# Tuning an antibody against Bacillus YjcQ, one side chain at a time

The target is the YjcQ protein from an unclassified Bacillus: MFKEKLQLAILKEIKTGNKNFTRQKLQFSPTLLSEIIFDLVKNRLIADADFYRDGKYDLSTAELTLIGERYLHDHSDILCDYKGLSSINDWLKIDIKRG

The starting binder is an antibody Fv, with heavy and light variable domains: VH: QVQLQQSGPELVKPGASVKISCKASGYTSTNDFANWVKQRPGQGLEWIGRINMNNGITNYSEKFKGKATLTADKSSSTAYMHLSSLTSVDSAVYFCARYFRNSDGGYYADYWGQGTSVTVSS VL: DILLTQSPAILSVSPGERVSLSCRASQSVVVNLHWYQQRTNGSPRPLIKYADELESGIPSRFSGSGSGTDFTLNINSVESEDIADYFCQQTFMAVKTFGAGTKLELK

In silico complex, binder last:
Amino acid sequence: MFKEKLQLAILKEIKTGNKNFTRQKLQFSPTLLSEIIFDLVKNRLIADADFYRDGKYDLSTAELTLIGERYLHDHSDILCDYKGLSSINDWLKIDIKRG
Amino acid sequence: QVQLQQSGPELVKPGASVKISCKASGYTSTNDFANWVKQRPGQGLEWIGRINMNNGITNYSEKFKGKATLTADKSSSTAYMHLSSLTSVDSAVYFCARYFRNSDGGYYADYWGQGTSVTVSS
Amino acid sequence: DILLTQSPAILSVSPGERVSLSCRASQSVVVNLHWYQQRTNGSPRPLIKYADELESGIPSRFSGSGSGTDFTLNINSVESEDIADYFCQQTFMAVKTFGAGTKLELK
């Protein structure tokens, strides 16, 4: 659920043109975010992402494929109360105080 | 029908520059990349670089930095490659390859121009 | 830069034979590996995209497989028109690269 919610949120942000988000705005390890991005490519949900040998990526030209659009549509119930990156940690129900 | 037309053959002297063009017709797209590829006689394909036709952002192979400069004219859907300070090793066929998302949002469409022969002779 | 190693460099075949051409990447390119055919004096022709997706208009005797670092192009029953050079290309990294190619020729 957590990884699926994050995957869908990132996919929605790419669809709406927000492709410049940084790892520092999210309370996740850089490894988790990179894994999500690589999984989106592997599952053909996005195209035109660029990757660099230092582990960095650039989503500025990335767009959803038809498979990605359908995936986002079919799981739209999961996104119904998603409000954007500024609220993503609350929406993902990450409780840092328990950590 | 997408069609790519590259500019004609160039015969030039060492030290000269050339600018070759690649014009696309028959489509519209929000992602449109022009890739440039070098092929010397009897050799394989070398990727030179690409330009995003919509925003002008470029990426180059390290080997071709300083040799090739990519530009685009979005209004005419024409990509350009400028090759400077030509020597005999620059004699090759140069291909333009355009790819973009289909109008229905599907996978890349991948089209290749006919190639432009550049011959550097002393 | 990602190195793509194609093998064999030259493959001699008779019509009707089944052939497999290898492309190995120096690091994972996930599924962003594409195959092209180039006939003498021709432009590269797209065959397979994303490891296994056959391009429109390409005969079904062509197929592709693989992910990560090891990729294969198969021609189930070679025809004389298939005599050409075959190149793999990765587009996973921002700097794109091609393999050196496999030349398919008649015995």
């Amino acid at each position: 659920m957590f990884k699926e919610k994050l995957q869908l949120a990132i996919l929605k942000e790419i669809k709406t043109g927000n492709k410049n988000f940084t790892r520092q705005k999210l309370q996740f390890s850089p490894t988790l975010l990179s894994e999500i991005i690589f999984d989106l490519v592997k599952n053909r949900l996005i195209a035109d992402a660029d990757f660099y040998r230092d582990g960095k990526y650039d989503l500025s030209t990335a767009e959803l494929t038809l498979i990605g659009e359908r995936y986002l549509h079919d799981h739209s119930d999961i996104l119904c109360d998603y409000k954007g990156l500024s609220s993503i940690n609350d929406w993902l129900k990450i409780d840092i105080k328990r950590g | 029908q997408v069609q790519l037309q590259q500019s004609g053959p160039e015969l030039v002297k060492p030290g000269a520059s050339v600018k070759i063009s690649c014009k696309a017709s028959g489509y519209t797209s929000t992602n449109d990349f022009a890739n440039w590829v070098k092929q010397r006689p009897g050799q394989g394909l070398e990727w030179i670089g690409r330009i995003n036709m919509n925003n002008g952002i470029t990426n180059y192979s390290e080997k071709f930095k300083g040799k090739a400069t990519l530009t685009a004219d979005k209004s005419s859907s024409t990509a350009y490659m400028h090759l400077s300070s030509l020597t005999s090793v620059d004699s090759a066929v140069y291909f333009c390859a355009r790819y973009f998302r289909n109008s229905d949002g599907g996978y890349y469409a991948d089209y290749w121009g006919q190639g432009t022969s550049v011959t550097v002779s002393s | 830069d990602i190195l793509l190693t194609q093998s064999p460099a030259i493959l001699s075949v008779s019509p009707g034979e089944r052939v497999s051409l290898s492309c190995r990447a120096s690091q994972s390119v996930v599924v962003n590996l594409h195959w092209y055919q180039q006939r003498t004096n021709g432009s590269p022709r797209p065959l397979i995209k994303y490891a296994d997706e056959l391009e429109s208009g390409i005969p079904s005797r062509f197929s592709g497989s693989g992910s990560g670092t090891d990729f294969t192009l198969n021609i189930n029953s070679v025809e004389s028109e298939d005599i050409a050079d075959y190149f793999c290309q990765q587009t996973f990294m921002a700097v794109k690269t091609f393999g050196a190619g496999t030349k398919l020729e008649l015995k």

Antibody residues carry the prefix H: or L:, and target residues have none. Numbering runs sequentially along each chain. Nothing here is measured in a lab: both the structures and the effects of the swaps are computed.

The site centers on a target strand carrying Asp50, Phe51 and Tyr52. The light chain's CDR3 loop lies along it, pairing with the backbone of Phe51, while H:Arg50 and L:Lys96 form salt bridges to Asp50. The light chain also reaches a helix bearing Phe38, Val41 and Lys42, and the loop residue Arg44. The heavy chain covers a polar, acidic patch made of Asp48, Thr61 and Glu63.

Each variant is compared with the parent sequence, meaning the best design so far.

1. L:Phe92Val, in light CDR3, is predicted to impair binding severely. The phenylalanine rests against Phe38 and Phe51 and makes a backbone hydrogen bond with Phe51. With valine, the complex has no reliable modelled arrangement. A short side chain that branches next to the backbone probably cannot reach across this aromatic patch.

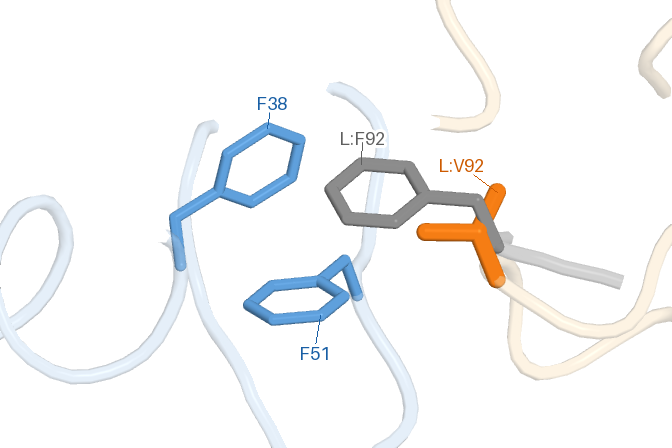
L:Phe92Val beside target Phe38 and Phe51, with the old side chain in gray, the new one in orange and target residues in blue. Only one of the repeated predictions is pictured each time, with dashes for its possible hydrogen bonds; the text goes by what most predictions agree on, which may be fewer bonds.

2. H:Tyr108Ser, in heavy CDR3, is computed to be favorable. The tyrosine's hydrogen bond to Asp48 disappears, and serine makes no lasting contact of its own. However, H:Tyr99 now settles against Asp48, and L:Val31 against Arg44, so removing the large ring may let other residues sit closer. The swap joins the parent sequence.

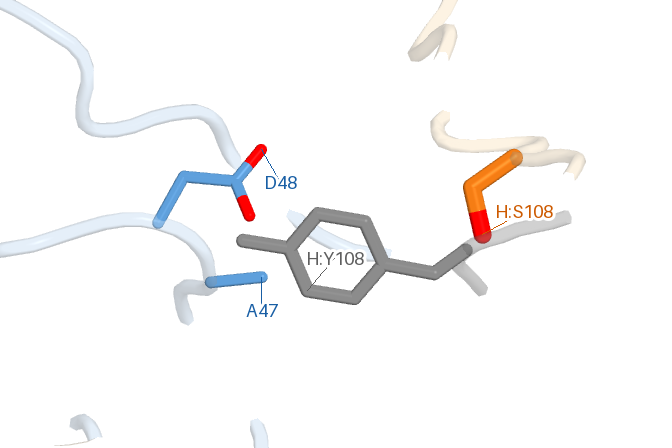
H:Tyr108Ser with target Ala47 and Asp48.

3. L:Phe92Leu is predicted to improve binding and is carried forward. Leucine touches Phe38 and Phe51 and keeps the backbone hydrogen bond, just as phenylalanine does, so the contacts alone do not explain the gain. Taken with the valine result, it suggests that this position needs hydrophobic reach but can do without a ring.

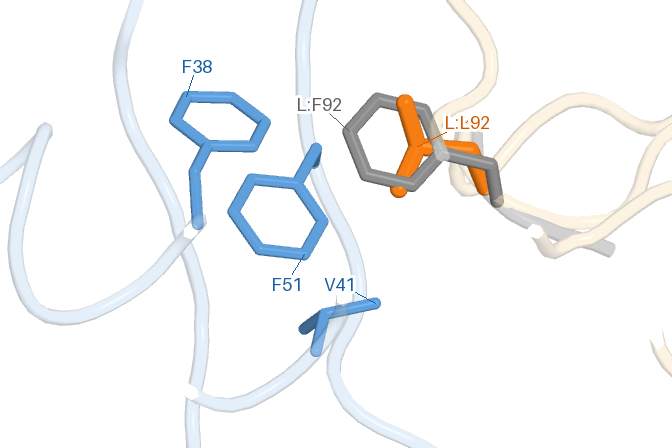
L:Phe92Leu with target Phe38, Val41 and Phe51.

4. In light CDR1, L:Val31Tyr is computed to be unfavorable. Tyrosine preserves the valine's contact with Arg44 and adds a hydrogen bond to the backbone of Val41. Elsewhere, though, L:Val30 leaves Val41, H:Arg101 stops packing against Glu63, and L:Tyr50 loses its backbone hydrogen bond to Arg44. Although H:Arg101 picks up Ala47, making room for the ring seems to cost more than it returns.

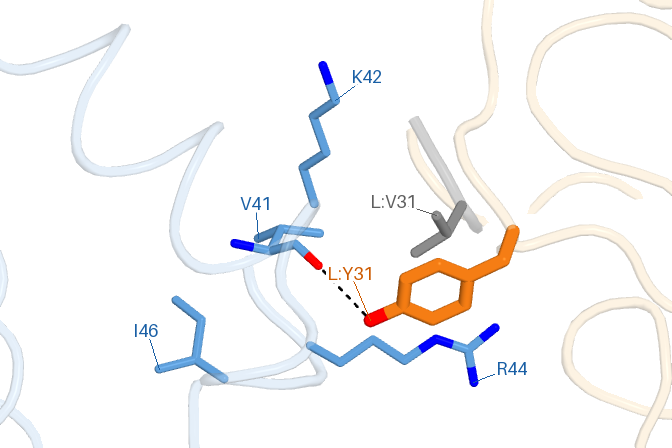
L:Val31Tyr with target Val41, Lys42, Arg44 and Ile46.

5. L:Ala94Ile, in light CDR3, is computed to be strongly unfavorable. Alanine nestles against Asp50 and Tyr52 while its backbone pairs with Phe51. Isoleucine retains the pairing and the Tyr52 contact but loses Asp50. With the two backbones this close, there is probably little space for a larger side chain.

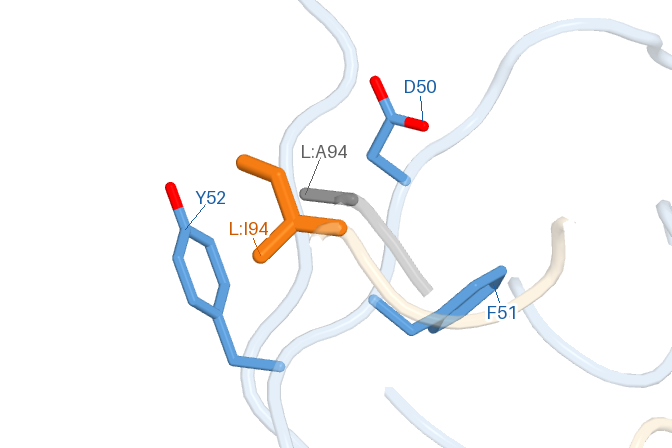
L:Ala94Ile with target Asp50, Phe51 and Tyr52.

6. One residue along, L:Val95Pro is predicted to impair binding greatly. The valine has no persistent contact with the target, yet proline leaves the antibody without a dependable placement. Proline restricts the backbone and removes an amide hydrogen, which could distort the neighboring stretch that pairs with Phe51.

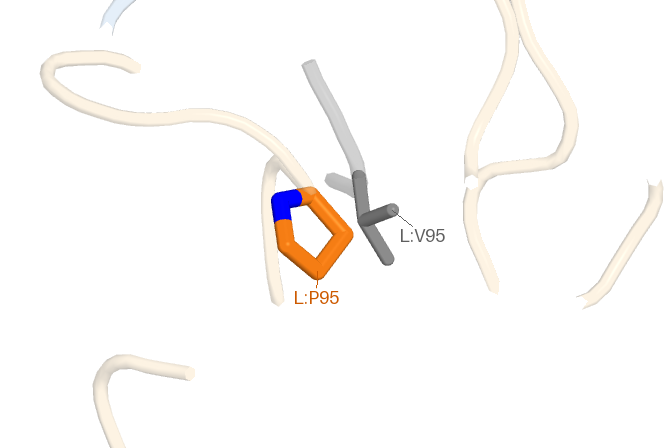
L:Val95Pro, with no target residue near enough to draw.

7. H:Asn31Leu, in heavy CDR1, leaves predicted binding about the same. Asparagine hydrogen-bonds to Asp48 and the backbone of Thr61, whereas leucine simply leans on both residues. Meanwhile, H:Arg101 gains a hydrogen bond to the Thr61 backbone and a salt bridge to Glu63, which may offset the lost polar contacts. The parent sequence keeps asparagine.

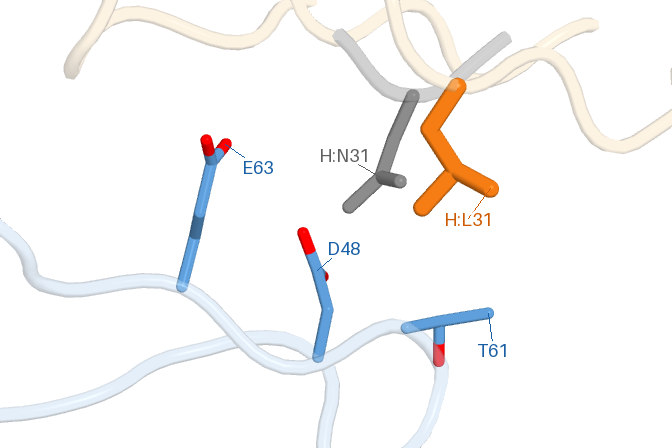
H:Asn31Leu with target Asp48, Thr61 and Glu63.

8. The light CDR2 swap L:Tyr50Trp is computed to be highly unfavorable. The tyrosine makes a backbone hydrogen bond to Arg44, which tryptophan could in principle also make, but no convincing complex emerges. The larger indole ring may not fit at this part of the interface.

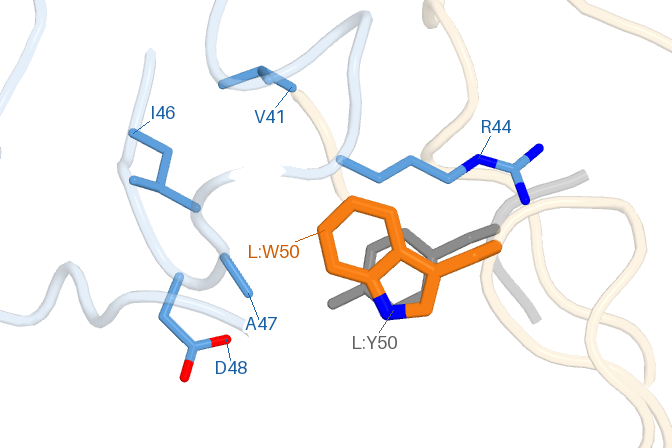
L:Tyr50Trp with target Val41, Arg44, Ile46, Ala47 and Asp48.

9. H:Arg50Lys, in heavy CDR2, is predicted to impair binding sharply. Lysine still forms the salt bridge to Asp50, while L:Val31 loses touch with Arg44 and H:Asn31 gains contact with Glu63. These shifts do not readily explain so large an effect. Arginine's longer reach and flat, hydrogen-bonding tip may matter in addition to its charge.

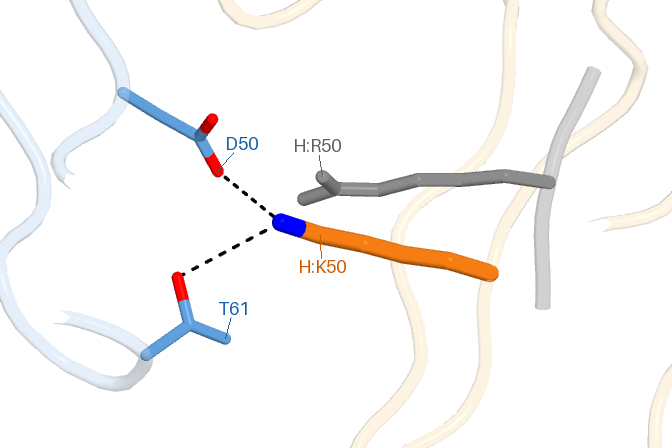
H:Arg50Lys with target Asp50 and Thr61.

10. L:Ala94Arg is computed to be very unfavorable. A positive charge beside Asp50 might look attractive, but alanine's close fit against the strand gives way to an uncertain binding mode. Asp50 already has H:Arg50 and L:Lys96 as partners, and as with isoleucine, size is the likely problem.

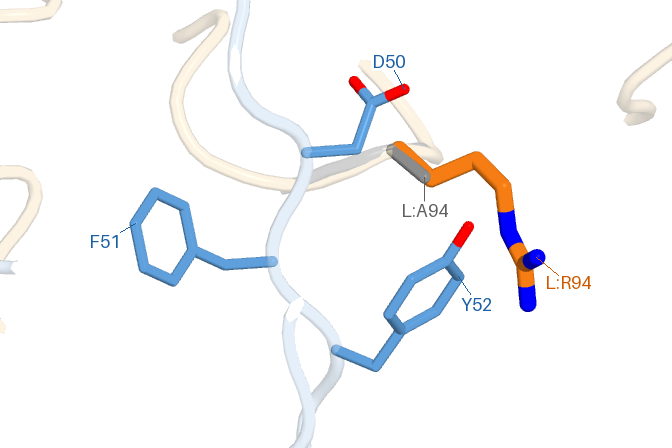
L:Ala94Arg, laid onto the earlier design's pose, with target Asp50, Phe51 and Tyr52.

11. L:Ala94Lys is predicted to impair binding severely as well, and the antibody cannot be placed with confidence. Hydrophobic and charged replacements have now both fared badly. This points to alanine's small size as the feature that lets it sit against Asp50 and Tyr52.

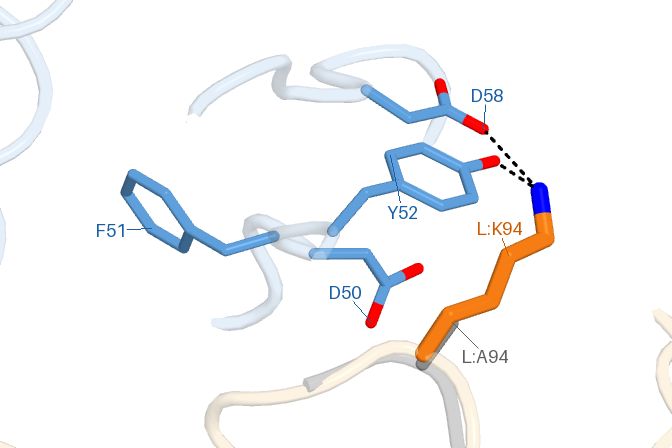
L:Ala94Lys with target Asp50, Phe51, Tyr52 and Asp58.

12. In heavy CDR1, H:Phe33Asp is computed to be strongly unfavorable. The phenylalanine lies against Thr61, and the aspartate variant yields no trustworthy structure of the complex. The swap removes a broad packing surface and puts a negative charge near Asp48, and either could be responsible.

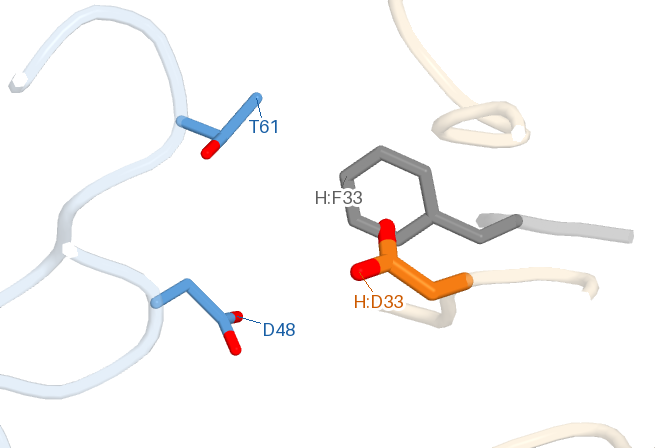
H:Phe33Asp with target Asp48 and Thr61.

13. L:Val30Ala, in light CDR1, is predicted to improve binding. Valine touches Phe38, Val41 and Lys42 on the target helix, and alanine gives up Val41 while holding the others. A smaller side chain may let the loop rest against the helix with less crowding. This variant becomes the parent sequence.

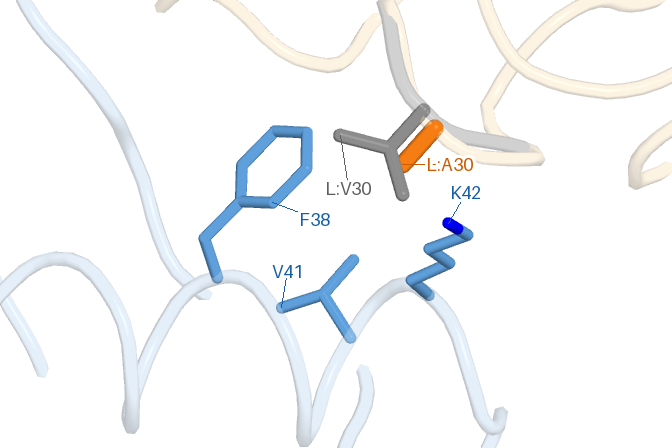
L:Val30Ala with target Phe38, Val41 and Lys42.

14. L:Val31Phe is computed to be unfavorable. The ring keeps the valine's contact with Arg44 and adds Lys42, while H:Arg101 reaches Ala47 and L:Tyr50 hydrogen-bonds to Asp48. These gains do not account for the decline. Since tyrosine also does worse here, the position appears to prefer a compact side chain to an aromatic one.

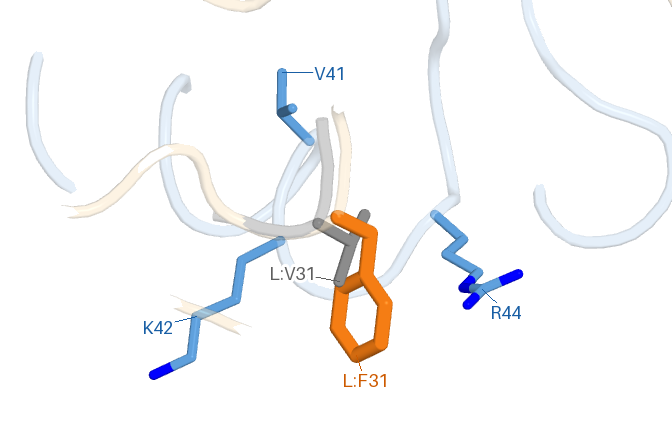
L:Val31Phe with target Val41, Lys42 and Arg44.

15. H:Asn31Ser is predicted to impair binding by a wide margin. The hydrogen bonds to Asp48 and the Thr61 backbone vanish, and serine only grazes Glu63. Leucine, which is close to asparagine in size, is tolerated here, so reaching Asp48 and Thr61 seems to matter more than being polar.

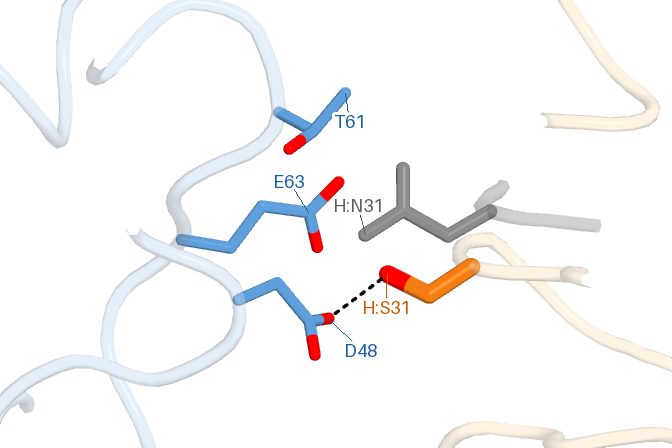
H:Asn31Ser with target Asp48, Thr61 and Glu63.

16. The heavy CDR2 swap H:Asn59Arg is computed to be highly unfavorable. Asparagine just brushes Tyr52, whereas arginine hydrogen-bonds to it and forms salt bridges with Asp50 and Asp58. The rest of the interface rearranges: H:Asn31 trades its bond to the Thr61 backbone for one to Glu63, H:Phe33 packs against Asp48 in place of H:Arg101, and L:Tyr50 loses its bond to Arg44. The new interactions may pull the antibody away from a better overall fit.

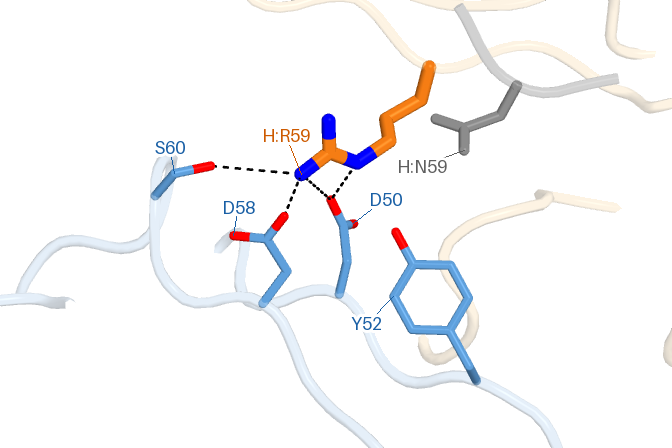
H:Asn59Arg with target Asp50, Tyr52, Asp58 and Ser60.

17. L:Ala30Arg is predicted to impair binding greatly. Alanine sits against Phe38 and Lys42, but with arginine the complex is no longer well defined. A long side chain probably crowds a spot where alanine already outperforms valine, and its charge may also repel Lys42.

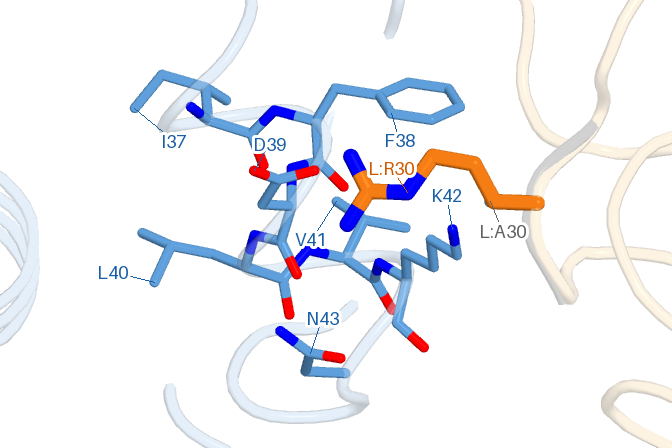
L:Ala30Arg, laid onto the earlier design's pose, with target residues Ile37 through Asn43.

The best design overall is H:Tyr108Ser + L:Phe92Leu + L:Val30Ala, in which every swap makes a side chain smaller. Its interface is modelled with confidence, and it is predicted to bind far better than the starting antibody.

Its sequence is: VH: QVQLQQSGPELVKPGASVKISCKASGYTSTNDFANWVKQRPGQGLEWIGRINMNNGITNYSEKFKGKATLTADKSSSTAYMHLSSLTSVDSAVYFCARYFRNSDGGYSADYWGQGTSVTVSS VL: DILLTQSPAILSVSPGERVSLSCRASQSVAVNLHWYQQRTNGSPRPLIKYADELESGIPSRFSGSGSGTDFTLNINSVESEDIADYFCQQTLMAVKTFGAGTKLELK

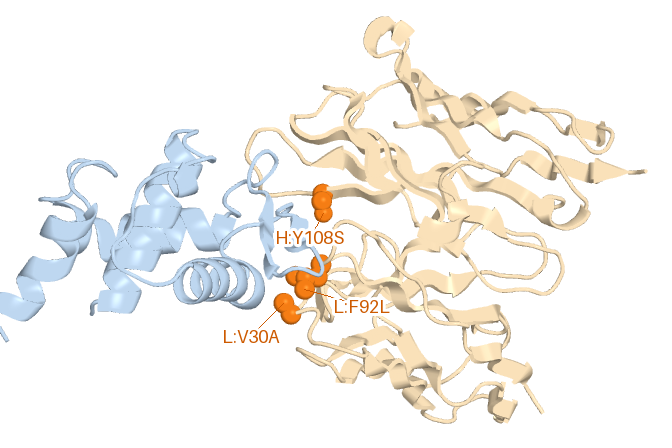
The whole final complex, with the target in pale blue, the binder in pale orange and the side chains that differ from the start as orange spheres.

For this face of YjcQ, the predictions favor a light CDR3 that pairs closely with the backbone of Phe51. Leucine is the best of the residues tried at L:92 for covering Phe38 and Phe51, L:Met93 lies along Phe51, Tyr52 and Arg53, and L:94 does best as alanine. Beside the helix and Arg44, they favor compact nonpolar residues, L:Ala30 and L:Val31, along with tyrosine at L:50.

Around that core, the favored design matches the target's charges. H:Arg50 and L:Lys96 meet Asp50, H:Arg101 meets Asp48, and L:Asp52 and L:Glu53 meet Arg44. H:Tyr99 also hydrogen-bonds to Asp48, with serine preferred over tyrosine at H:108. H:Phe33 covers Thr61, and H:31 appears to need enough length to reach Asp48 and Thr61, which asparagine or leucine supplies.

The predictions argue against bulk at L:30, L:31 and L:94, tryptophan at L:50, proline at L:95, and trimming L:92 to valine or H:31 to serine. They also disfavor aspartate at H:33, lysine at H:50 and arginine at H:59. On this surface, they favor side chains sized to their space over larger ones that add contacts.